# Tuning a nanobody against a phage head-tail connector protein

The target is a phage gp6-like head-tail connector protein from Limosilactobacillus. Its binding site is mostly helical, with an adjoining loop, and mixes hydrophobic and polar side chains.

Target sequence: MIDTQSMLDELCLDATDETTQLITDLLSQSESIIRDSVDKTKSIASYEQDPIFIRAAKTLCTQLYYDRTLTGGMSLGLQMMINHLKGEVGADGYKPNSTV

Starting nanobody: QVQLVESGGALVQPGGSLRLSCAASGFTLSTSLMRWYRQAPGKEREWVAGILGGGSYTSYEDSVEGRFTISRDDARNTVYLQMNSLKPEDTAVYYCTKLGFGRGGGGLFDYWGQGTQVTVSS

The predicted pose of the binder on its target:
């Protein structure tokens, strides 16, 4: 489970009711976006065992903090982490029949 | 399977209003980044508005800010674009999109609806 205080520390934000609620929401949204992009049939808790997923979720949370609707798009580094996670799903014998 | 179906496009007079709807299926709307784009004849698609998280995180292209409002109804799995003070320059096909990822490590990829035509003409 990604700790909201850890993310506040990464963004150099003081913990207030407002910042805590914001970062908790952005982290939850970030985890869901990444899971749904990789394999939405797996739980968030399953993904949280993978350090690449944790780093990707924190990275997306940072981008959303500065650009709430990603008008500038996702960074290349984030896209590469997501692609890595997709390869890990395939390597574990999961075979998505997807045209995505 | 992700599906997005836009509706509500019409012919309206300058200064008029329209509300576009985007019926979504195949994914959880409340945890998705949703956007509206538009494409005028002979022009490239342009981003119009975006919404993330329960409707508290919205942004707009400069020319529509203050006139357009993006919103969503998670119970109906539908995204809306309320367009007020419409101008002839707003004439375009409007598309609802859902954030996705590029194949093979490429750029951003959105799932797109079929579009709905908005025409602003006297």
């Amino acid at each position: 489970m990604i700790d909201t205080q850890s993310m506040l520390d990464e963004l150099c934000l003081d913990a207030t009711d407002e910042t805590t609620q914001l970062i908790t929401d952005l982290l939850s949204q970030s985890e869901s976006i990444i899971r749904d992009s990789v394999d939405k049939t797996k739980s968030i808790a399953s993904y949280e065992q993978d350090p690449i997923f944790i780093r990707a979720a924190k990275t997306l949370c940072t981008q959303l903090y500065y650009d709430r609707t990603l008008t500038g798009g996702m960074s290349l580094g984030l896209q590469m982490m997501i692609n890595h996670l997709k390869g890990e799903v395939g390597a574990d014998g999961y075979k998505p029949n997807s045209t995505v | 399977q992700v599906q997005l179906v836009e509706s509500g496009g019409a012919l309206v007079q300058p200064g008029g209003s329209l509300r576009l709807s985007c019926a979504a299926s195949g994914f959880t709307l409340s945890t998705s980044l949703m956007r509206w784009y538009r494409q005028a004849p002979g022009k490239e698609r342009e981003w119009v508005a975006g919404i993330l998280g329960g409707g508290s995180y919205t942004s707009y292209e400069d020319s529509v800010e203050g006139r357009f409002t993006i919103s969503r109804d998670d119970a109906r799995n539908t995204v809306y674009l309320q367009m007020n003070s419409l101008k002839p320059e707003d004439t375009a096909v409007y598309y609802c999109t859902k954030l996705g990822f590029g194949r093979g490590g490429g750029g951003l990829f959105d799932y797109w609806g079929q579009g709905t035509q908005v025409t602003v003409s006297s």

Every structure and outcome here is a computational prediction, with no experiment behind it. Each trial mutates the baseline, the best nanobody so far. Numbering runs sequentially along each chain rather than by an antibody scheme, and residues are the nanobody's unless assigned to the target.

## Trial 1: L33W/G106R

L33W/G106R is disfavored by the calculation. In the baseline, CDR1's Leu33 rests against target Thr69 and Leu70, while CDR3's Gly106 has no lasting partner. The variant cannot be placed reliably. Tryptophan may crowd the target loop, but the arginine could also be responsible.

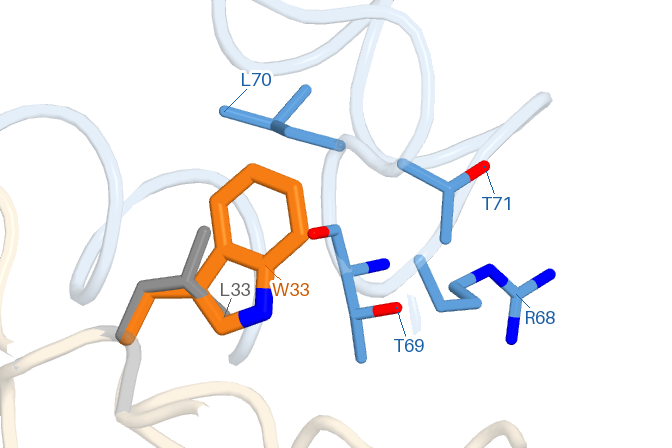
L33W overlaid on the baseline pose near target Thr69 and Leu70, with the old side chain gray, the new orange and target residues blue. Only one of the repeated predictions is pictured each time, with dashes for its possible hydrogen bonds; the text goes by what most predictions agree on, which may be fewer bonds.

## Trial 2: Y57F

Y57F is predicted to weaken binding. Tyr57 in CDR2 lies against target Leu22, Asp25 and Arg68 and hydrogen-bonds to that aspartate. Phenylalanine keeps the ring but lacks the hydroxyl, and the pose becomes uncertain, suggesting that the hydrogen bond matters.

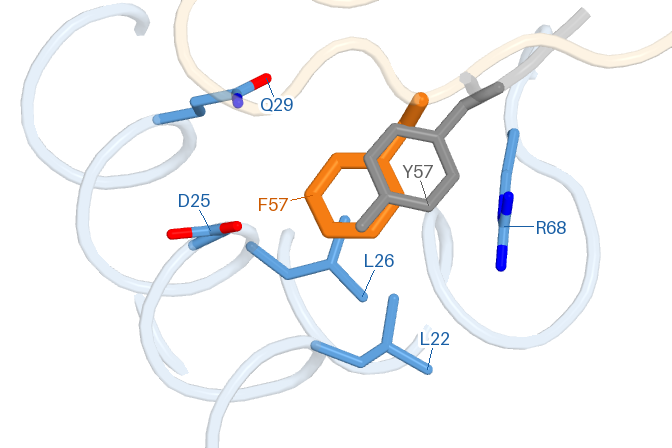
Y57F beside target Leu22, Asp25 and Arg68.

## Trial 3: T31M/L52A

T31M/L52A is computed to be neutral, so the baseline stays. Met31 extends threonine's contact with target Ser32 to Ser28 and Gln29, while shortening Leu52 trades target Leu64 for Arg68. The nanobody shifts, and Tyr57 loses its packing against target Leu22 and Asp25. Gains and losses may cancel.

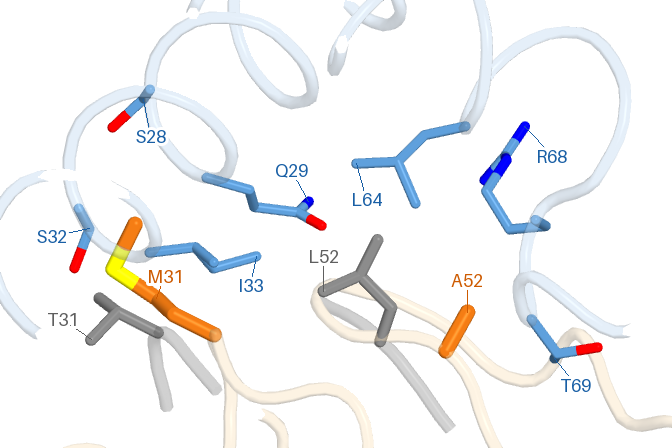
T31M/L52A with target Ser28, Gln29, Ser32, Leu64 and Arg68.

## Trial 4: G50N/Y57E

G50N/Y57E underperforms in silico, and no dependable complex emerges. Glutamate removes the aromatic ring and could repel target Asp25. Asparagine adds bulk where Gly50 only grazes target Thr69, so either mutation may contribute.

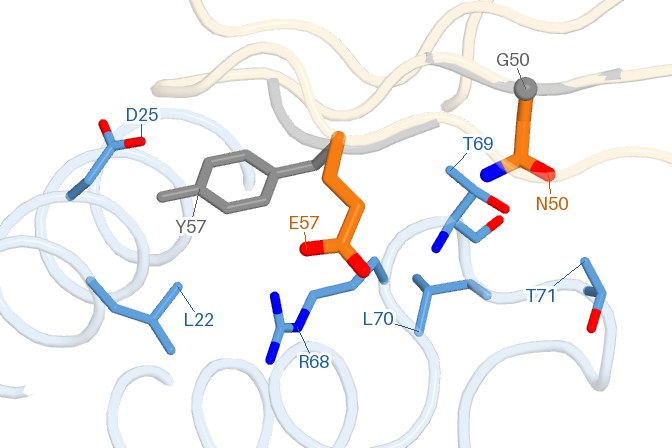
G50N/Y57E overlaid on the baseline pose near target Asp25, Arg68 and Thr69.

## Trial 5: G54I/G100D

The calculation strongly favors G54I/G100D, which becomes the baseline. Neither glycine has a steady partner. Ile54 in CDR2 now sits against target Asp25 and Gln29, with a backbone hydrogen bond to the latter, while Asp100 in CDR3 hydrogen-bonds to target Ser37. Both idle positions gain contacts, and replacing flexible glycines may also steady the loops, but their shares of the gain cannot be separated.

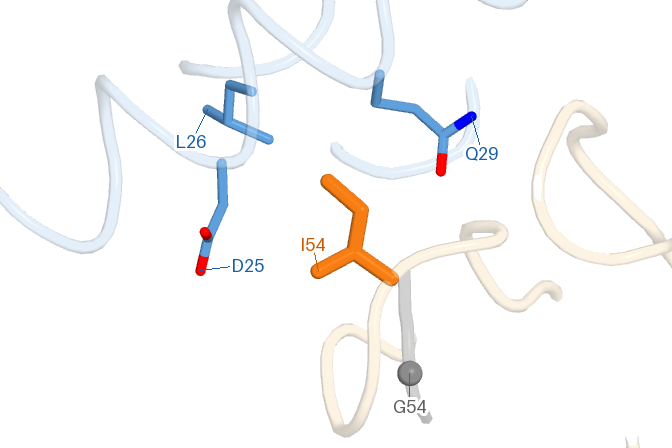
G54I beside target Asp25, Leu26 and Gln29.

## Trial 6: R103L

R103L makes little computed difference and is set aside. Arginine and leucine alike only brush target Lys86, suggesting a peripheral position. New contacts elsewhere, from Thr31 to target Gln29 and from Leu52 to target Arg68, bring no evident benefit.

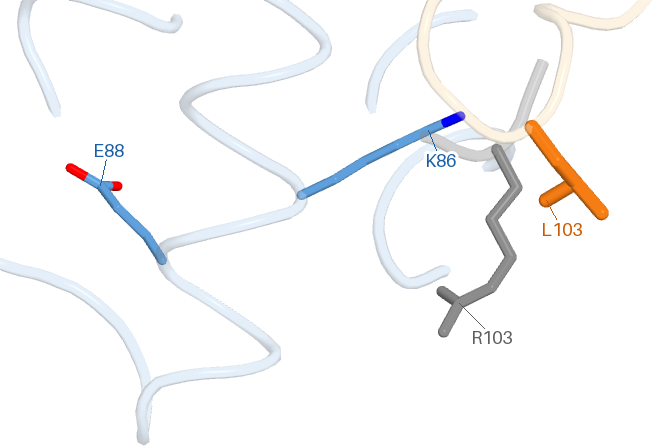
R103L near target Lys86 and Glu88.

## Trial 7: G107S

G107S performs about like the baseline in silico and is not kept. Serine, like glycine, only skims target Gln79, so its hydroxyl appears to find no useful partner.

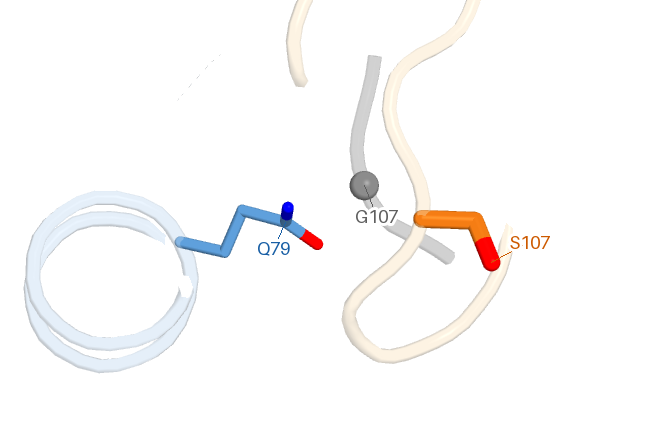
G107S near target Gln79.

## Trial 8: G104E/G107E

G104E/G107E is expected to help and is carried forward. Previously unengaged, position 104 now lightly touches target Asn83, while Glu107 grazes target Met74 as well as Gln79. Thr31 gains a backbone hydrogen bond to target Gln29, but that also appears in the neutral trials 6 and 7. The contacts leave this gain unexplained.

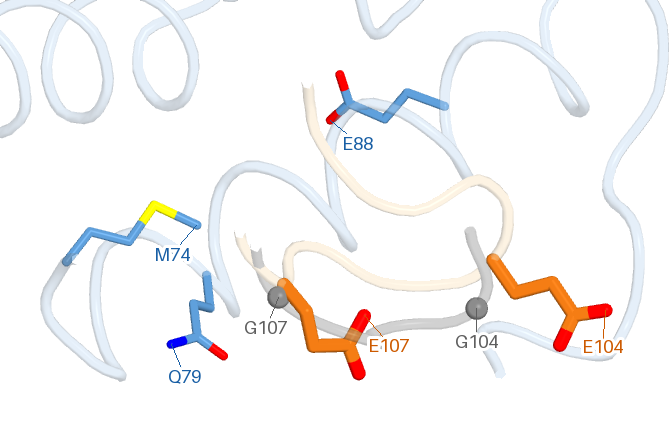
G104E/G107E with target Met74, Gln79 and Glu88.

## Trial 9: I54L

I54L is predicted to weaken binding sharply. Leucine keeps the backbone hydrogen bond to target Gln29 but loses isoleucine's packing against target Asp25, Ser28 and Gln29. Because the two are isomers, shape is the likely cause: isoleucine branches nearer the backbone, which may fit this helix surface better.

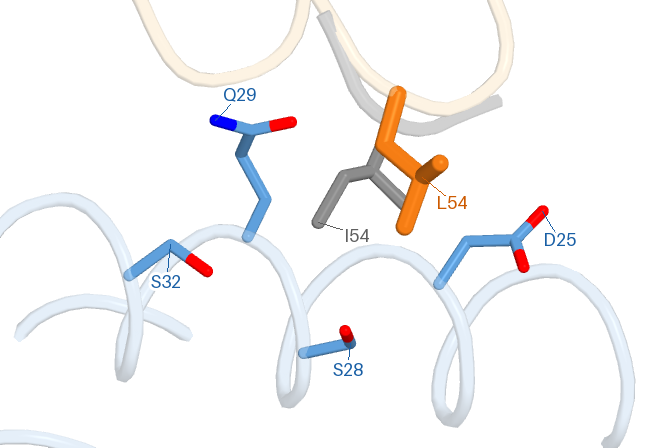
I54L beside target Asp25, Ser28 and Gln29.

## Trial 10: G26S/G50S

G26S/G50S is computed to be highly unfavorable. Ser26 loses glycine's faint contact with target Lys40, and Ser50 merely brushes target Arg68 and Thr69. Nearby, Leu33 and Tyr57 lose packing against target Thr69 and Arg68, respectively, and Arg35 loses its hydrogen bond to the backbone of target Leu70. A side chain at position 50 may disturb the fit against this loop, though it is not tested alone.

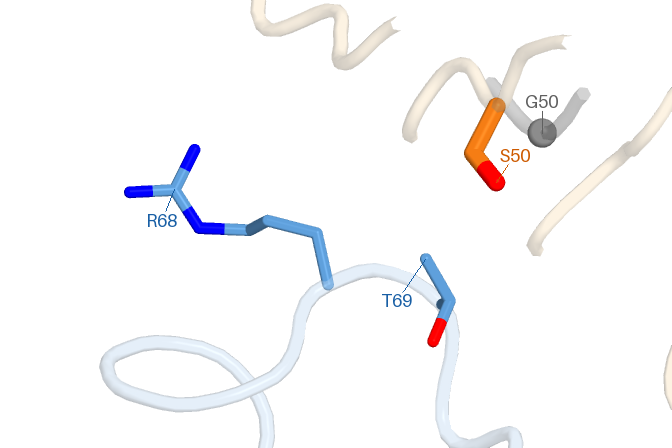
G50S near target Arg68 and Thr69.

## Trial 11: I54L/Y57F

I54L/Y57F underperforms badly in silico, leaving the pose unresolved. Each mutation is disfavored alone. Together they probably undermine CDR2's hold around target Asp25, which both Ile54 and Tyr57 contact in the baseline.

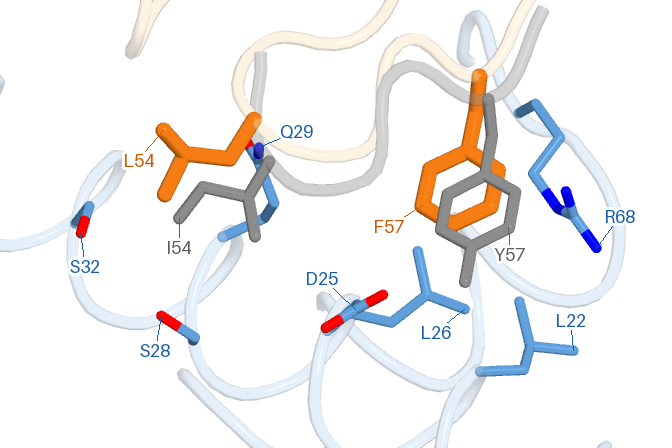
I54L/Y57F with target Leu22, Asp25, Gln29 and Arg68.

## Trial 12: Y57R/G105A

Y57R/G105A is expected to hurt greatly, and the variant has no trustworthy placement. Arginine might seem suited to target Asp25, but it sacrifices tyrosine's ring and brings positive charge near target Arg68. Gly105 hardly reaches target Asn83, making position 57 the likelier cause.

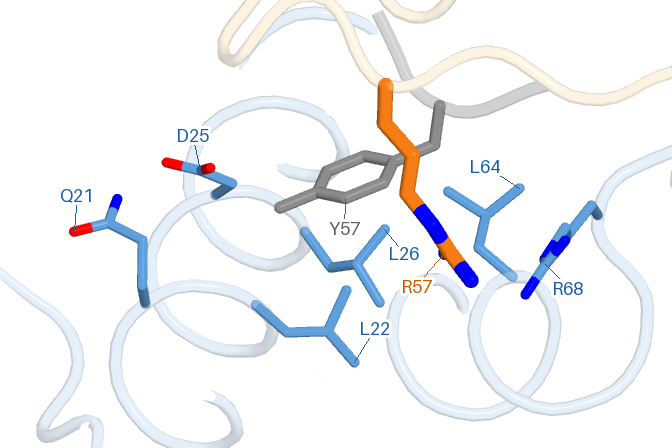
Y57R among target Leu22, Asp25 and Arg68.

## Trial 13: Y57F/D100G

The calculation strongly disfavors Y57F/D100G. Phe57 still nestles against target Leu22 and Arg68, and adds Leu26, but loses the hydrogen bond to target Asp25. Gly100 gives up aspartate's hydrogen bond and packing with target Ser37. Ring packing apparently cannot make up for these polar contacts.

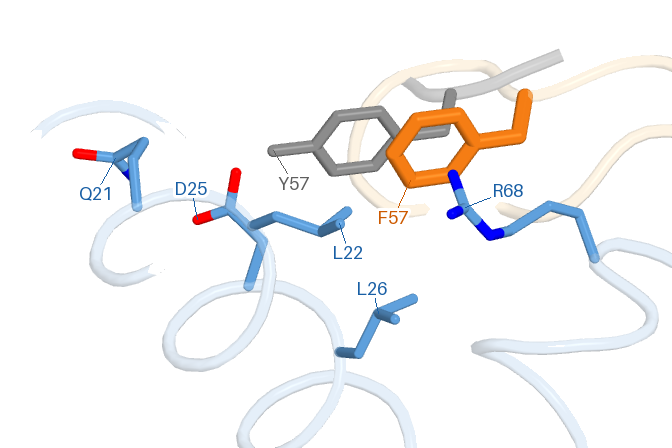
Y57F with target Leu22, Asp25, Leu26 and Arg68.

## Trial 14: L52V/G105Y

L52V/G105Y is predicted to leave binding about unchanged, and the baseline stands. Val52 keeps leucine's contacts with target Gln29 and Arg68 and adds Leu26, while Ser59 loses its hydrogen bond to target Thr69. Despite its size, Tyr105 still only skims target Asn83.

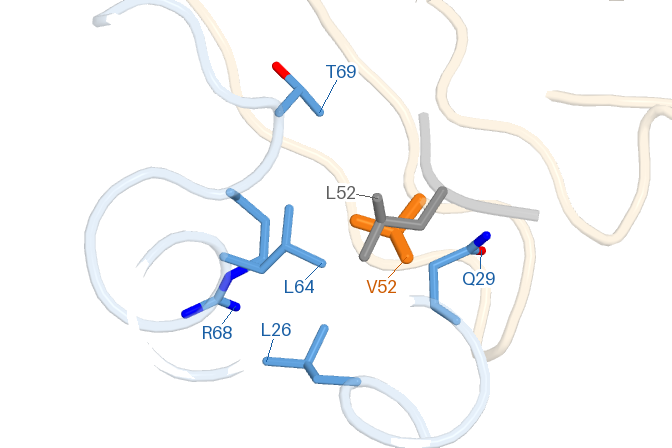
L52V among target Leu26, Gln29 and Arg68.

## Trial 15: I54E/G55D

I54E/G55D is computed to be very unfavorable, with no reliable binding mode. Ile54 lies against target Asp25 and Gly55 grazes it, so acidic replacements plausibly add charge repulsion to the loss of isoleucine's fit.

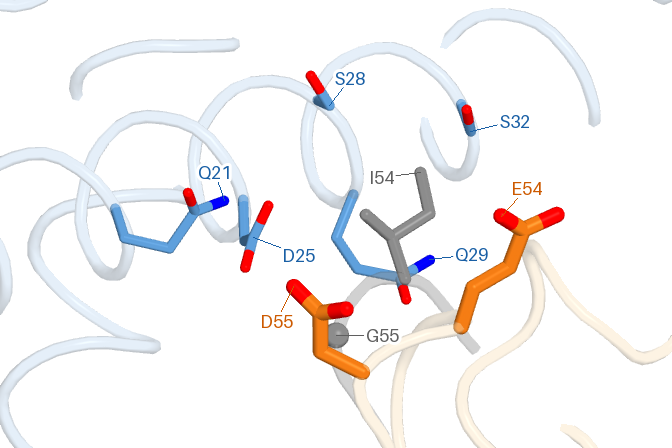
I54E/G55D overlaid on the baseline pose near target Asp25, Ser28 and Gln29.

## Trial 16: G26R/E107D

G26R/E107D is expected to hurt. Arg26 loses glycine's light touch on target Lys40, and the shorter Asp107 still brushes target Gln79 but no longer Met74. Such marginal contacts do not clearly explain the decline.

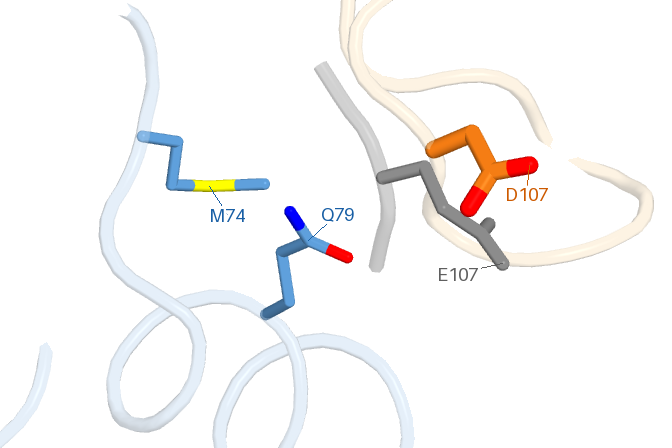
E107D near target Met74 and Gln79.

## Trial 17: T31N/E107G

T31N/E107G comes out even in the calculation and is not adopted. Asn31 meets target Ser32, while Ser30 takes over Thr31's backbone hydrogen bond to target Gln29. Lys98 gains a salt bridge to target Asp36, Ile54 loses target Ser28, and Gly107 only grazes target Gln79. Glu107 may be dispensable, unless Asn31 compensates.

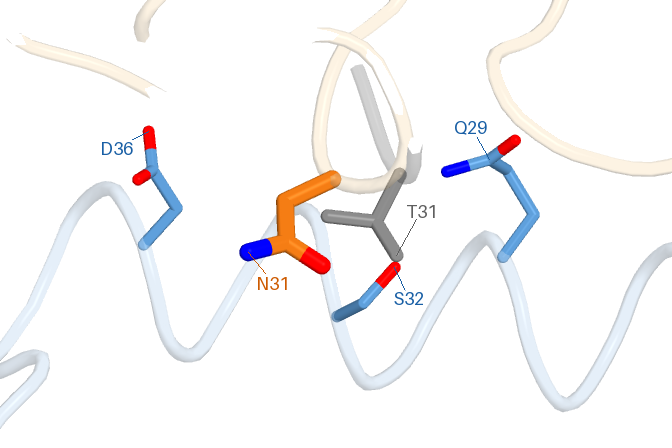
T31N beside target Gln29, Ser32 and Asp36.

## Trial 18: L99F

L99F is predicted to strengthen binding and joins the baseline. Leu99 in CDR3 scarcely reaches target Ile33 and Leu70, whereas phenylalanine presses against both and against target Met74. Phe101 also gains contact with target Leu78. The larger ring appears to cover a hydrophobic patch that leucine leaves underfilled.

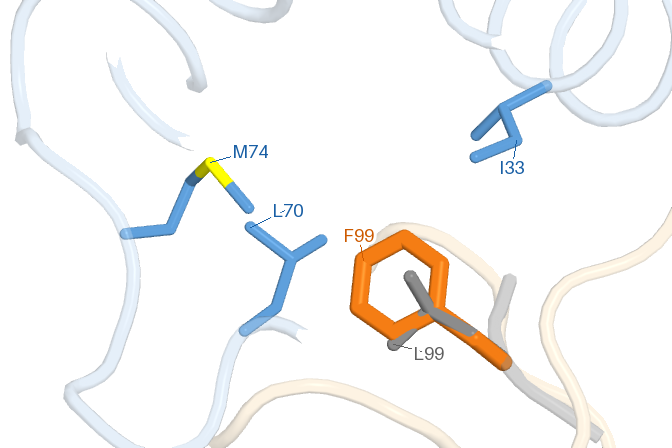
L99F among target Ile33, Leu70 and Met74.

## Trial 19: S59Y/E104K

S59Y/E104K is heavily disfavored by the calculation. Tyr59 trades serine's hydrogen bond to target Thr69 for packing against target Arg68, which Tyr57 loses, suggesting that the rings compete. Lys104 drops the contact that Glu104 makes with target Leu76 in this baseline, and Gly26 loses its backbone hydrogen bond to target Lys40. Either mutation could be responsible.

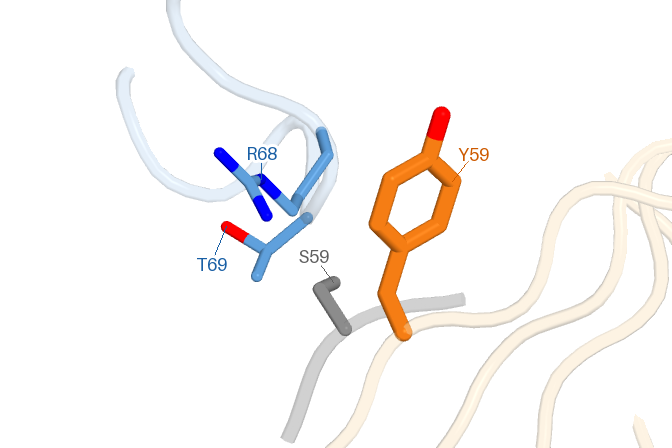
S59Y beside target Arg68 and Thr69.

## What this target wants from a binder

The best design comes from trial 18 and carries G54I/L99F/G100D/G104E/G107E. It far outperforms the start in silico, and its interface is predicted with confidence.

Final nanobody: QVQLVESGGALVQPGGSLRLSCAASGFTLSTSLMRWYRQAPGKEREWVAGILGIGSYTSYEDSVEGRFTISRDDARNTVYLQMNSLKPEDTAVYYCTKFDFGREGGELFDYWGQGTQVTVSS

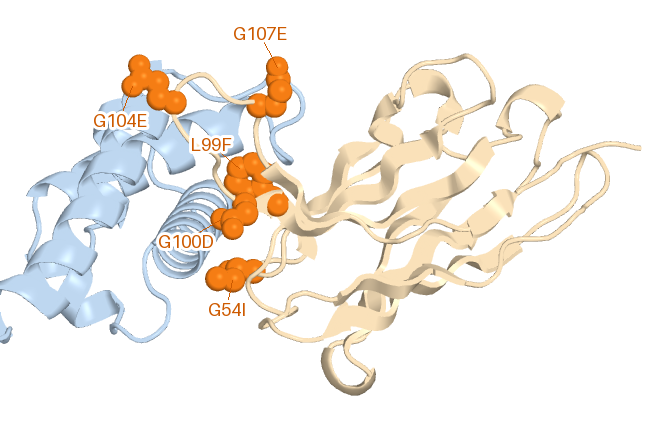
The final complex, with the target pale blue, the nanobody pale orange and side chains that differ from the start as orange spheres.

In CDR2, the predictions favor isoleucine's shape at position 54, against target Asp25, Ser28 and Gln29, and tyrosine at 57, whose ring packs while its hydroxyl bonds to target Asp25. Leu33, Arg35, Trp47 and Ser59 hold the target loop from Thr69 to Thr71 through packing and hydrogen bonds.

In CDR3, they favor aromatic bulk, with Phe99 and Phe101 covering the hydrophobic surface around target Ile33, Met74 and Leu78. Polar partners border it: Asp100 for target Ser37 and Lys98 for target Asp36. Glutamates at 104 and 107 are favored as a pair, for unclear reasons.

Positions 31, 52 and 103 appear tolerant. The predictions argue against even conservative swaps of Ile54 or Tyr57. On the weaker evidence of paired mutations, they also discourage acidic residues near target Asp25, bulky aromatics at 33 or 59, and replacing Gly26 or Gly50.